Single edits to a minibinder against ribosomal protein bL9

The target was large ribosomal subunit protein bL9 from Candidatus Kuenenbacteria bacterium.

Target sequence: MIFVKMQVILLKDIKTLGKAGEVRNVSDGYAVNFLVPQKLAVMATADKLAELKTKLAKMEKEKKDKLSQDQNLAVRLQGLKLEIKAKAAQGGKLFAGISEKDIAGELKHQRNIIVPEKSIKIQKHIKEIGEQAVTIDLAHGSSANIVIKIIPLE

Starting binder sequence: SEEEKEIKELYNEILKLLFEMAKMLMKEDDEEDEELKELVKEHKELGEEVDNFSDKFEGVEDLEEIIKEMKKVLEKMEKLYEKVKARQ

The two are predicted to dock like this:
Amino acid sequence: MIFVKMQVILLKDIKTLGKAGEVRNVSDGYAVNFLVPQKLAVMATADKLAELKTKLAKMEKEKKDKLSQDQNLAVRLQGLKLEIKAKAAQGGKLFAGISEKDIAGELKHQRNIIVPEKSIKIQKHIKEIGEQAVTIDLAHGSSANIVIKIIPLE
Amino acid sequence: SEEEKEIKELYNEILKLLFEMAKMLMKEDDEEDEELKELVKEHKELGEEVDNFSDKFEGVEDLEEIIKEMKKVLEKMEKLYEKVKARQ
């Protein structure tokens, strides 16, 4: 037979062929004379195909695990009431506002919940004694609302 | 045979044009260019046609028929090449 197809694994995104990591059947001449020498693809040997399959399975599992972790975290956070003691002046104004860092720190200290500071959304600056709702935006569309209760430090 | 030699020469020319167009198309990265998207699609379809020569010509004993069909593909390839080159 004059014409032979060959499996290759793409090393880079190639607009006319596919994305990096994809396995494509191409003419052998195209693979051997153009794609492989230009380092755009490698021959899909049994070892390379097995390695790719394992890598893809691992990546899918990690993505699924992270999504599950975020969903579980949102459930744990939803409706949580967090008390924070802060120094206040006469009239209930705080000497320093409560930051995302402070909230993350108290979540870890009081509830053993680790939340990135960037995930904490404070809509109204917290400068007074009282209660205020705060939203925690997690990845993949998961979110939770918590209530921060600011109490005067004696 | 002369027919087998001609088939080999046609195949090499087709592959050469396919790869040269791929290189030119990869240099352009305007995701909003609809003409570019259409050219990329045409190139992909022609490449798939070439990749399938083994299936298309399986069991064909008439080498002249193979040459005839490959010349049709080469003509399509040359027309596409001129469109892609004009954008350079």

All structures and binding effects described here were computed, and none was measured.

1. L25Q, in helix 1 of the binder, decreased predicted affinity relative to the starting design. L25 had formed a hydrogen bond to target K15 through its backbone. Glutamine has the same backbone groups, so the leucine side chain may have mattered indirectly, perhaps by holding the end of the helix in position. The mutant could not be placed reliably on the target, which left this explanation untested, and the starting design remained the running best.

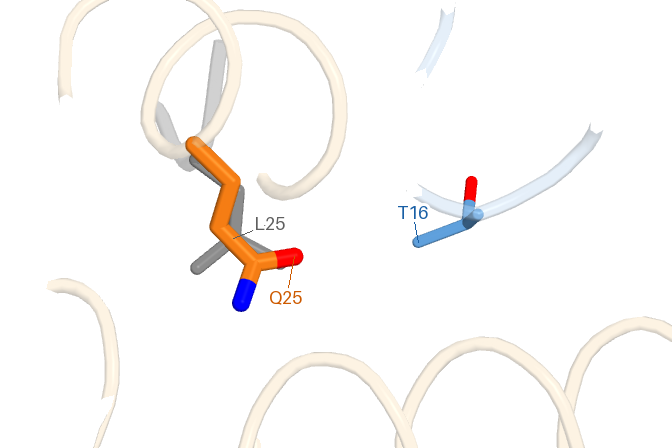
The L25Q edit near target T16, with the old side chain in gray, the new one in orange and the target in blue. Here and below, any dashes link polar atoms that lie close in one sampled model; the text goes by what most predictions agree on, which may be fewer bonds.

2. D51S, in helix 2, was predicted to impair binding. D51 had rested against target V26 and hydrogen-bonded to the backbone of target S27, both strand residues. The position of the mutant on the target was too uncertain for contacts to be assigned. Serine is shorter than aspartate and uncharged, and it may have been less able to reach and hold the target backbone. The edit was discarded.

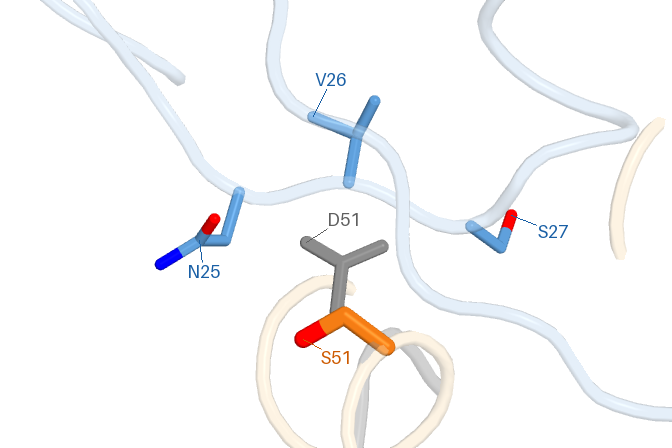
The D51S edit with target N25, V26 and S27.

3. With A22R, in helix 1, the modelled interaction became much weaker. A22 had only grazed target T16 and Y30, and no dependable model of the mutant complex was obtained. A small residue with little contact can still occupy a tight space, and a plausible reading is that a long, charged arginine could not fit between the two proteins here. Alanine was retained.

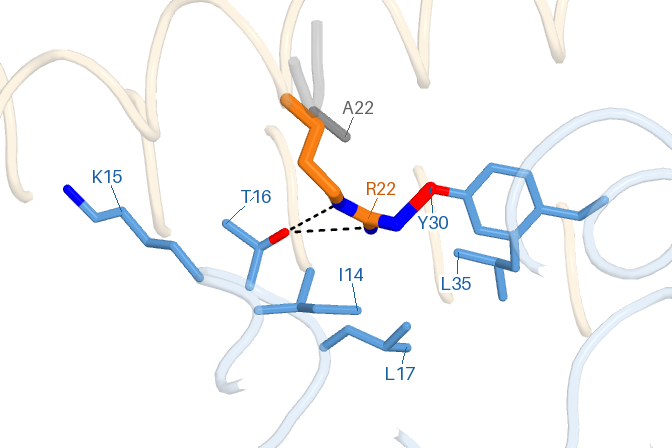
The A22R edit with target I14, K15, T16, L17, Y30 and L35.

4. The helix 1 mutant F19L was predicted to bind more weakly than the running best. F19 had lain against target Y30, F34 and Q38, a partly aromatic surface well suited to a phenyl ring. Leucine is also hydrophobic but is smaller and lacks a flat face, so it probably covered that surface less well. Its actual contacts were unknown because the binding geometry of the mutant was uncertain. The edit was not kept.

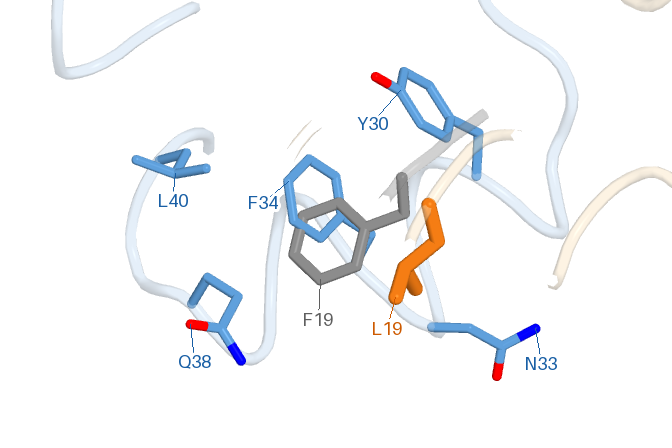
The F19L edit with target Y30, N33, F34, Q38 and L40.

5. M26D, at the end of helix 1, greatly increased predicted affinity. M26 had simply packed against I14 in a target loop. D26 contacted both I14 and the adjacent target K15, hydrogen-bonding to K15 through its own backbone and also engaging the backbone of K15. A carboxylate is a good partner for an exposed main-chain amide, and this polar attachment to the loop probably accounted for the gain. Elsewhere, binder I7 lost contact with target I2, and binder H43 lost its hydrogen bond to target T16. The mutant became the running best.

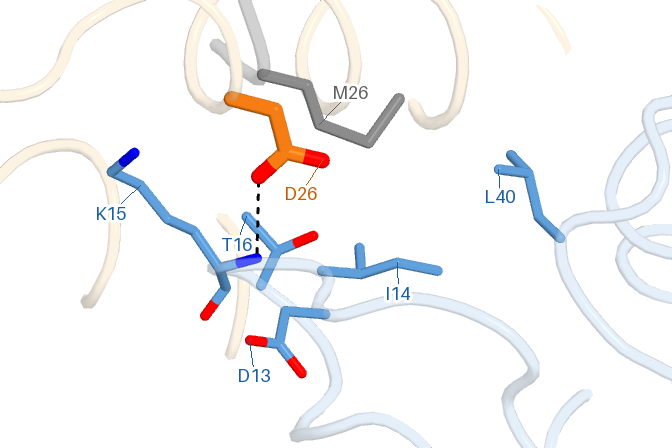
The M26D edit with target D13, I14, K15, T16 and L40.

6. M70N, in helix 3, left predicted binding about the same as in the new running best. M70 had packed against target F3, which the shorter, polar asparagine scarcely reached, while binder I7 regained contact with target I2. Binder I7, Y11, F53, S54, F57 and I66 also lay around F3, which may explain why the methionine could be spared. The edit was not carried forward.

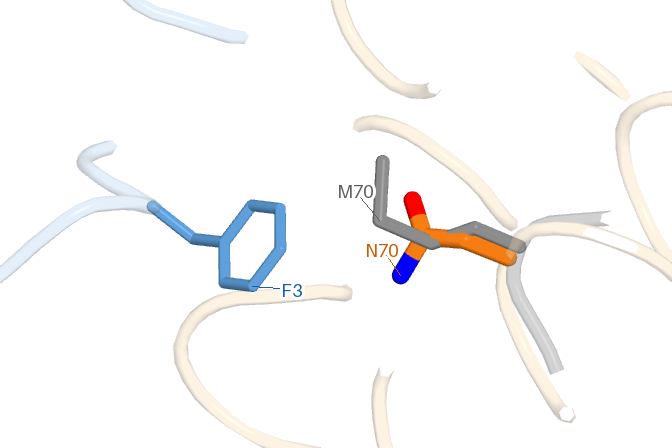
The M70N edit beside target F3.

7. Predicted binding was much weaker after the helix 1 edit F19T. In the running best, F19 spanned target Y30, F34, Q38 and L40, whereas T19 reached only F34. Binder L15 also lost contact with target Y30 and F34, and binder D26 with target I14. New packing of binder A22 and K23 against target F34, and of binder I7 against target I2, did not compensate. The small, polar threonine apparently left the aromatic patch poorly covered and let neighbouring residues shift. The running best was unchanged.

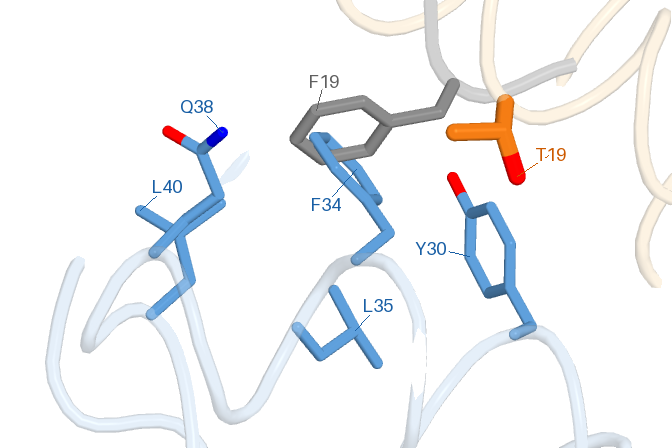
The F19T edit with target Y30, F34, L35, Q38 and L40.

8. L18R, in helix 1, was predicted to improve binding. Both leucine and arginine packed against target Y30. Elsewhere, binder I7 again touched target I2 and binder H43 recovered its hydrogen bond to target T16, while binder D26 lost contact with target I14. Arginine can lay its long side chain along an aromatic ring while keeping its charge near solvent, which may have suited this site. It formed no new hydrogen bond or salt bridge with the target, however, and the contacts did not clearly explain the gain. L18R joined M26D in the running best.

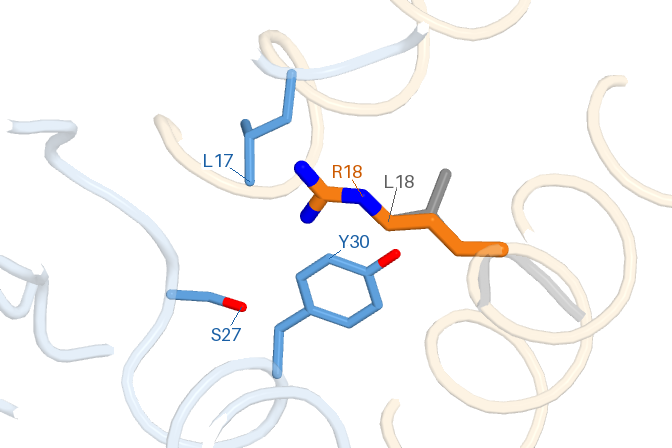
The L18R edit with target L17, S27 and Y30.

9. The helix 1 edit L15N had little effect on predicted affinity. L15 had contacted G29, Y30 and F34 on a target helix. N15 kept the packing against Y30 and F34, lost G29 and formed a hydrogen bond to target S27. At the same time, binder Y11 lost its own hydrogen bond to S27, and binder K16 came to rest on target F34. Since S27 merely changed partners and the aromatic contacts survived, gains and losses may have cancelled. Leucine was retained.

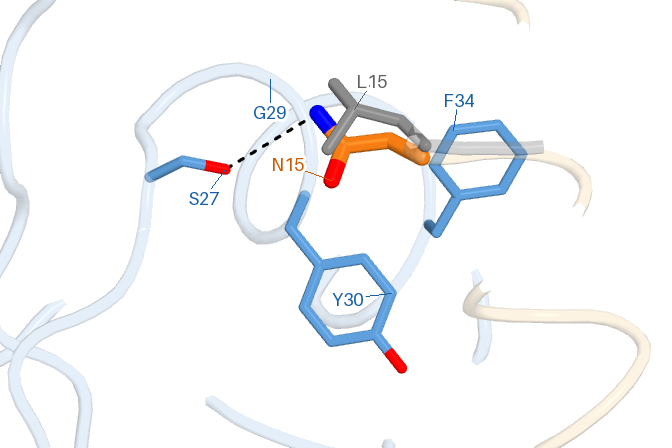
The L15N edit with target S27, G29, Y30 and F34.

10. F19L, now made in the binder carrying L18R/M26D, weakened the modelled interaction. Whereas F19 touched target Y30, F34, Q38 and L40, leucine kept only F34. Binder L15 lost contact with F34, and the hydrogen bonds from binder Y11 to target S27 and from binder D26 to the backbone of target K15 disappeared. Binder K23 gained packing against F34 and binder E48 formed a salt bridge with target R24, without making up the difference. Together with mutants 4 and 7, this suggested that the site called for the size and shape of a ring as well as hydrophobicity. F19 stayed in place.

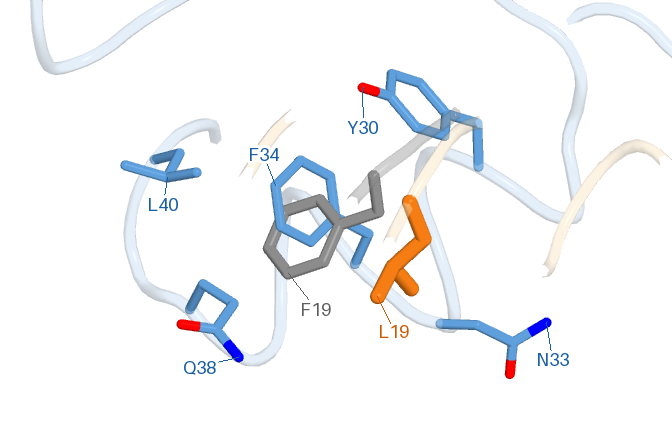
The F19L edit shown against target Y30, N33, F34, Q38 and L40.

11. Predicted affinity decreased sharply with D51G in helix 2. Glycine gave up both the packing against target V26 and the hydrogen bond to the backbone of target S27, leaving only a marginal contact with target K5. Binder K16 gained contact with target F34. As serine had also been unfavorable here, the aspartate carboxylate probably anchored the binder to the target strand. Glycine may have added a further cost by making the helix more flexible. The edit was discarded.

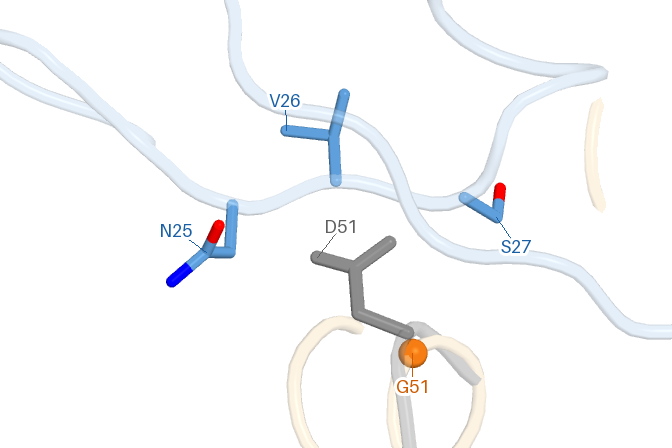
The D51G edit with target N25, V26 and S27.

12. The D26W mutant, altered at the end of helix 1, was predicted to bind far more weakly. Tryptophan packed against target I14 and L40 but lacked the hydrogen bonds that D26 had made with target K15. Binder L15 also lost contact with target Y30 and F34, and binder F19 with Y30, although binder A22 gained packing against F34 and binder D51 gained a hydrogen bond to target S27. The bulky ring appeared both to remove the polar link to the loop and to displace helix 1 on the aromatic patch. Aspartate, which had also outperformed methionine, was retained.

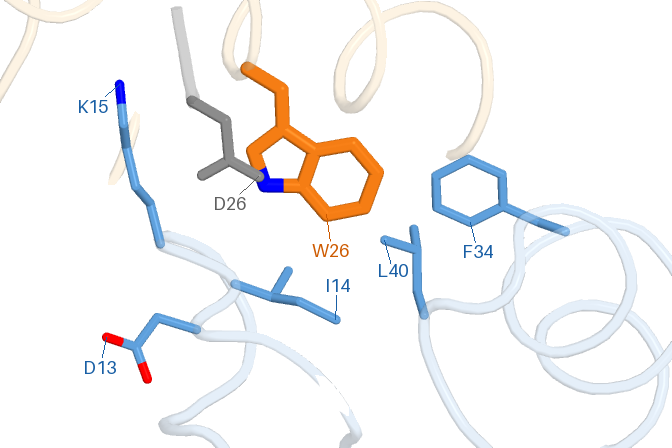
The D26W edit with target D13, I14, K15, F34 and L40.

13. With I7M, early in helix 1, the strength of the modelled interaction was essentially unchanged. Methionine lay against target I2 and F3, just as isoleucine had. This nonpolar segment near the start of the target chain seemed to accept either a branched or a flexible hydrophobic side chain of similar size. The edit was not adopted.

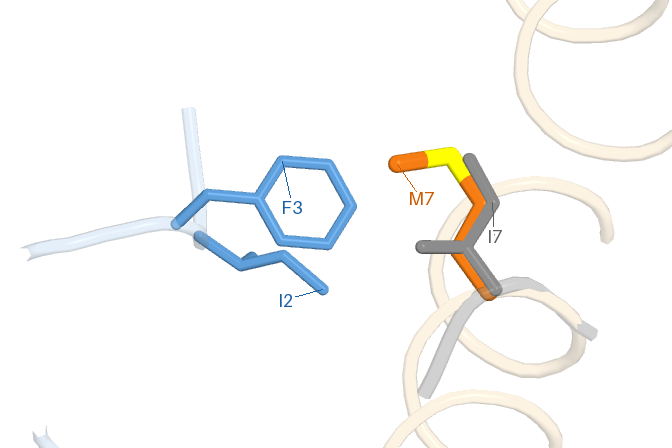
The I7M edit beside target I2 and F3.

14. H43L, in helix 2, made predicted binding stronger. H43 had both packed against target T16 and hydrogen-bonded to it. Leucine kept only the packing, and no other contact changed, so the contacts alone did not account for the result. Leucine may have fitted better against the threonine methyl group, cost less to remove from water or stabilized the helix. The edit was added to the running best.

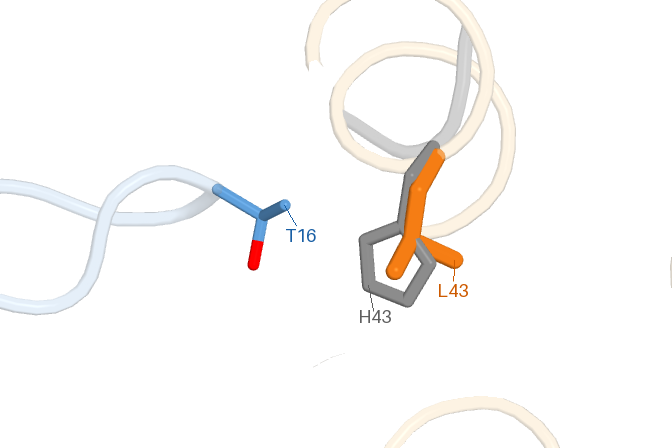
The H43L edit beside target T16.

15. D55K, in helix 2, produced no appreciable change in predicted affinity. D55 had formed a salt bridge with target K5, whereas the lysine made no consistent contact with the target. That even a charge reversal was tolerated suggested that the bridge contributed little, as is common for ion pairs exposed to water. The running best kept D55.

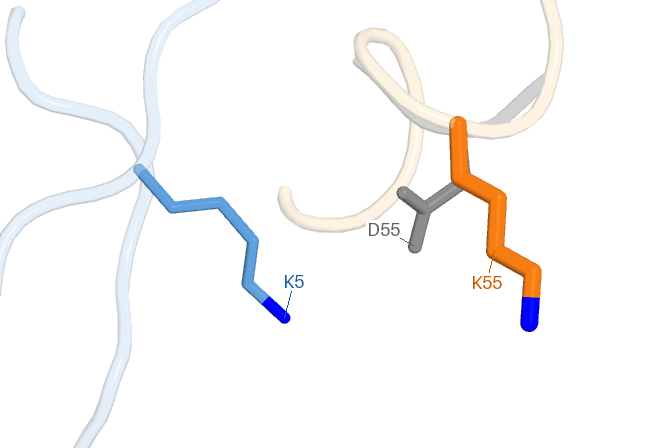
The D55K edit beside target K5.

The best design overall carried L18R/M26D/H43L. It was predicted to bind much more tightly than the starting design, and its interface was modelled with confidence.

Final binder sequence: SEEEKEIKELYNEILKLRFEMAKMLDKEDDEEDEELKELVKELKELGEEVDNFSDKFEGVEDLEEIIKEMKKVLEKMEKLYEKVKARQ

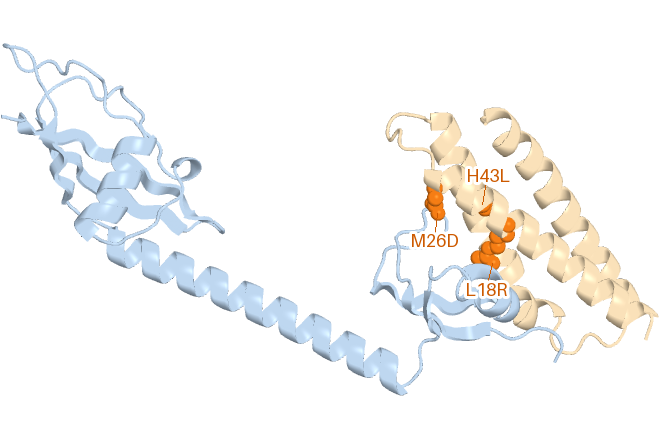
The whole final complex, with the target in pale blue, the binder in pale orange and the side chains changed by L18R/M26D/H43L as orange spheres.

Against this target, the predictions favored a binder that combined aromatic packing with hydrogen bonds to the target backbone. The clearest preferences were for phenylalanine at binder position 19, covering target Y30, F34, Q38 and L40, and for aspartate at positions 26 and 51, engaging the backbone of target K15 and S27, respectively. Arginine was preferred to leucine at binder position 18, beside target Y30, and leucine to histidine at position 43, beside target T16, although the reasons were less clear. A largely hydrophobic cluster of binder I7, Y11, F53, S54, F57, I66 and M70 surrounded target F3. It tolerated I7M or M70N, and its other members were not varied. L15N and D55K were likewise close to neutral.

The predictions argued against smaller, nonaromatic residues at binder position 19, large hydrophobic residues at 26, and serine or glycine at 51. They also favored keeping the small alanine at 22 over arginine and the nonpolar leucine at 25 over glutamine, though each of these preferences rested on a single mutant without a reliable structure.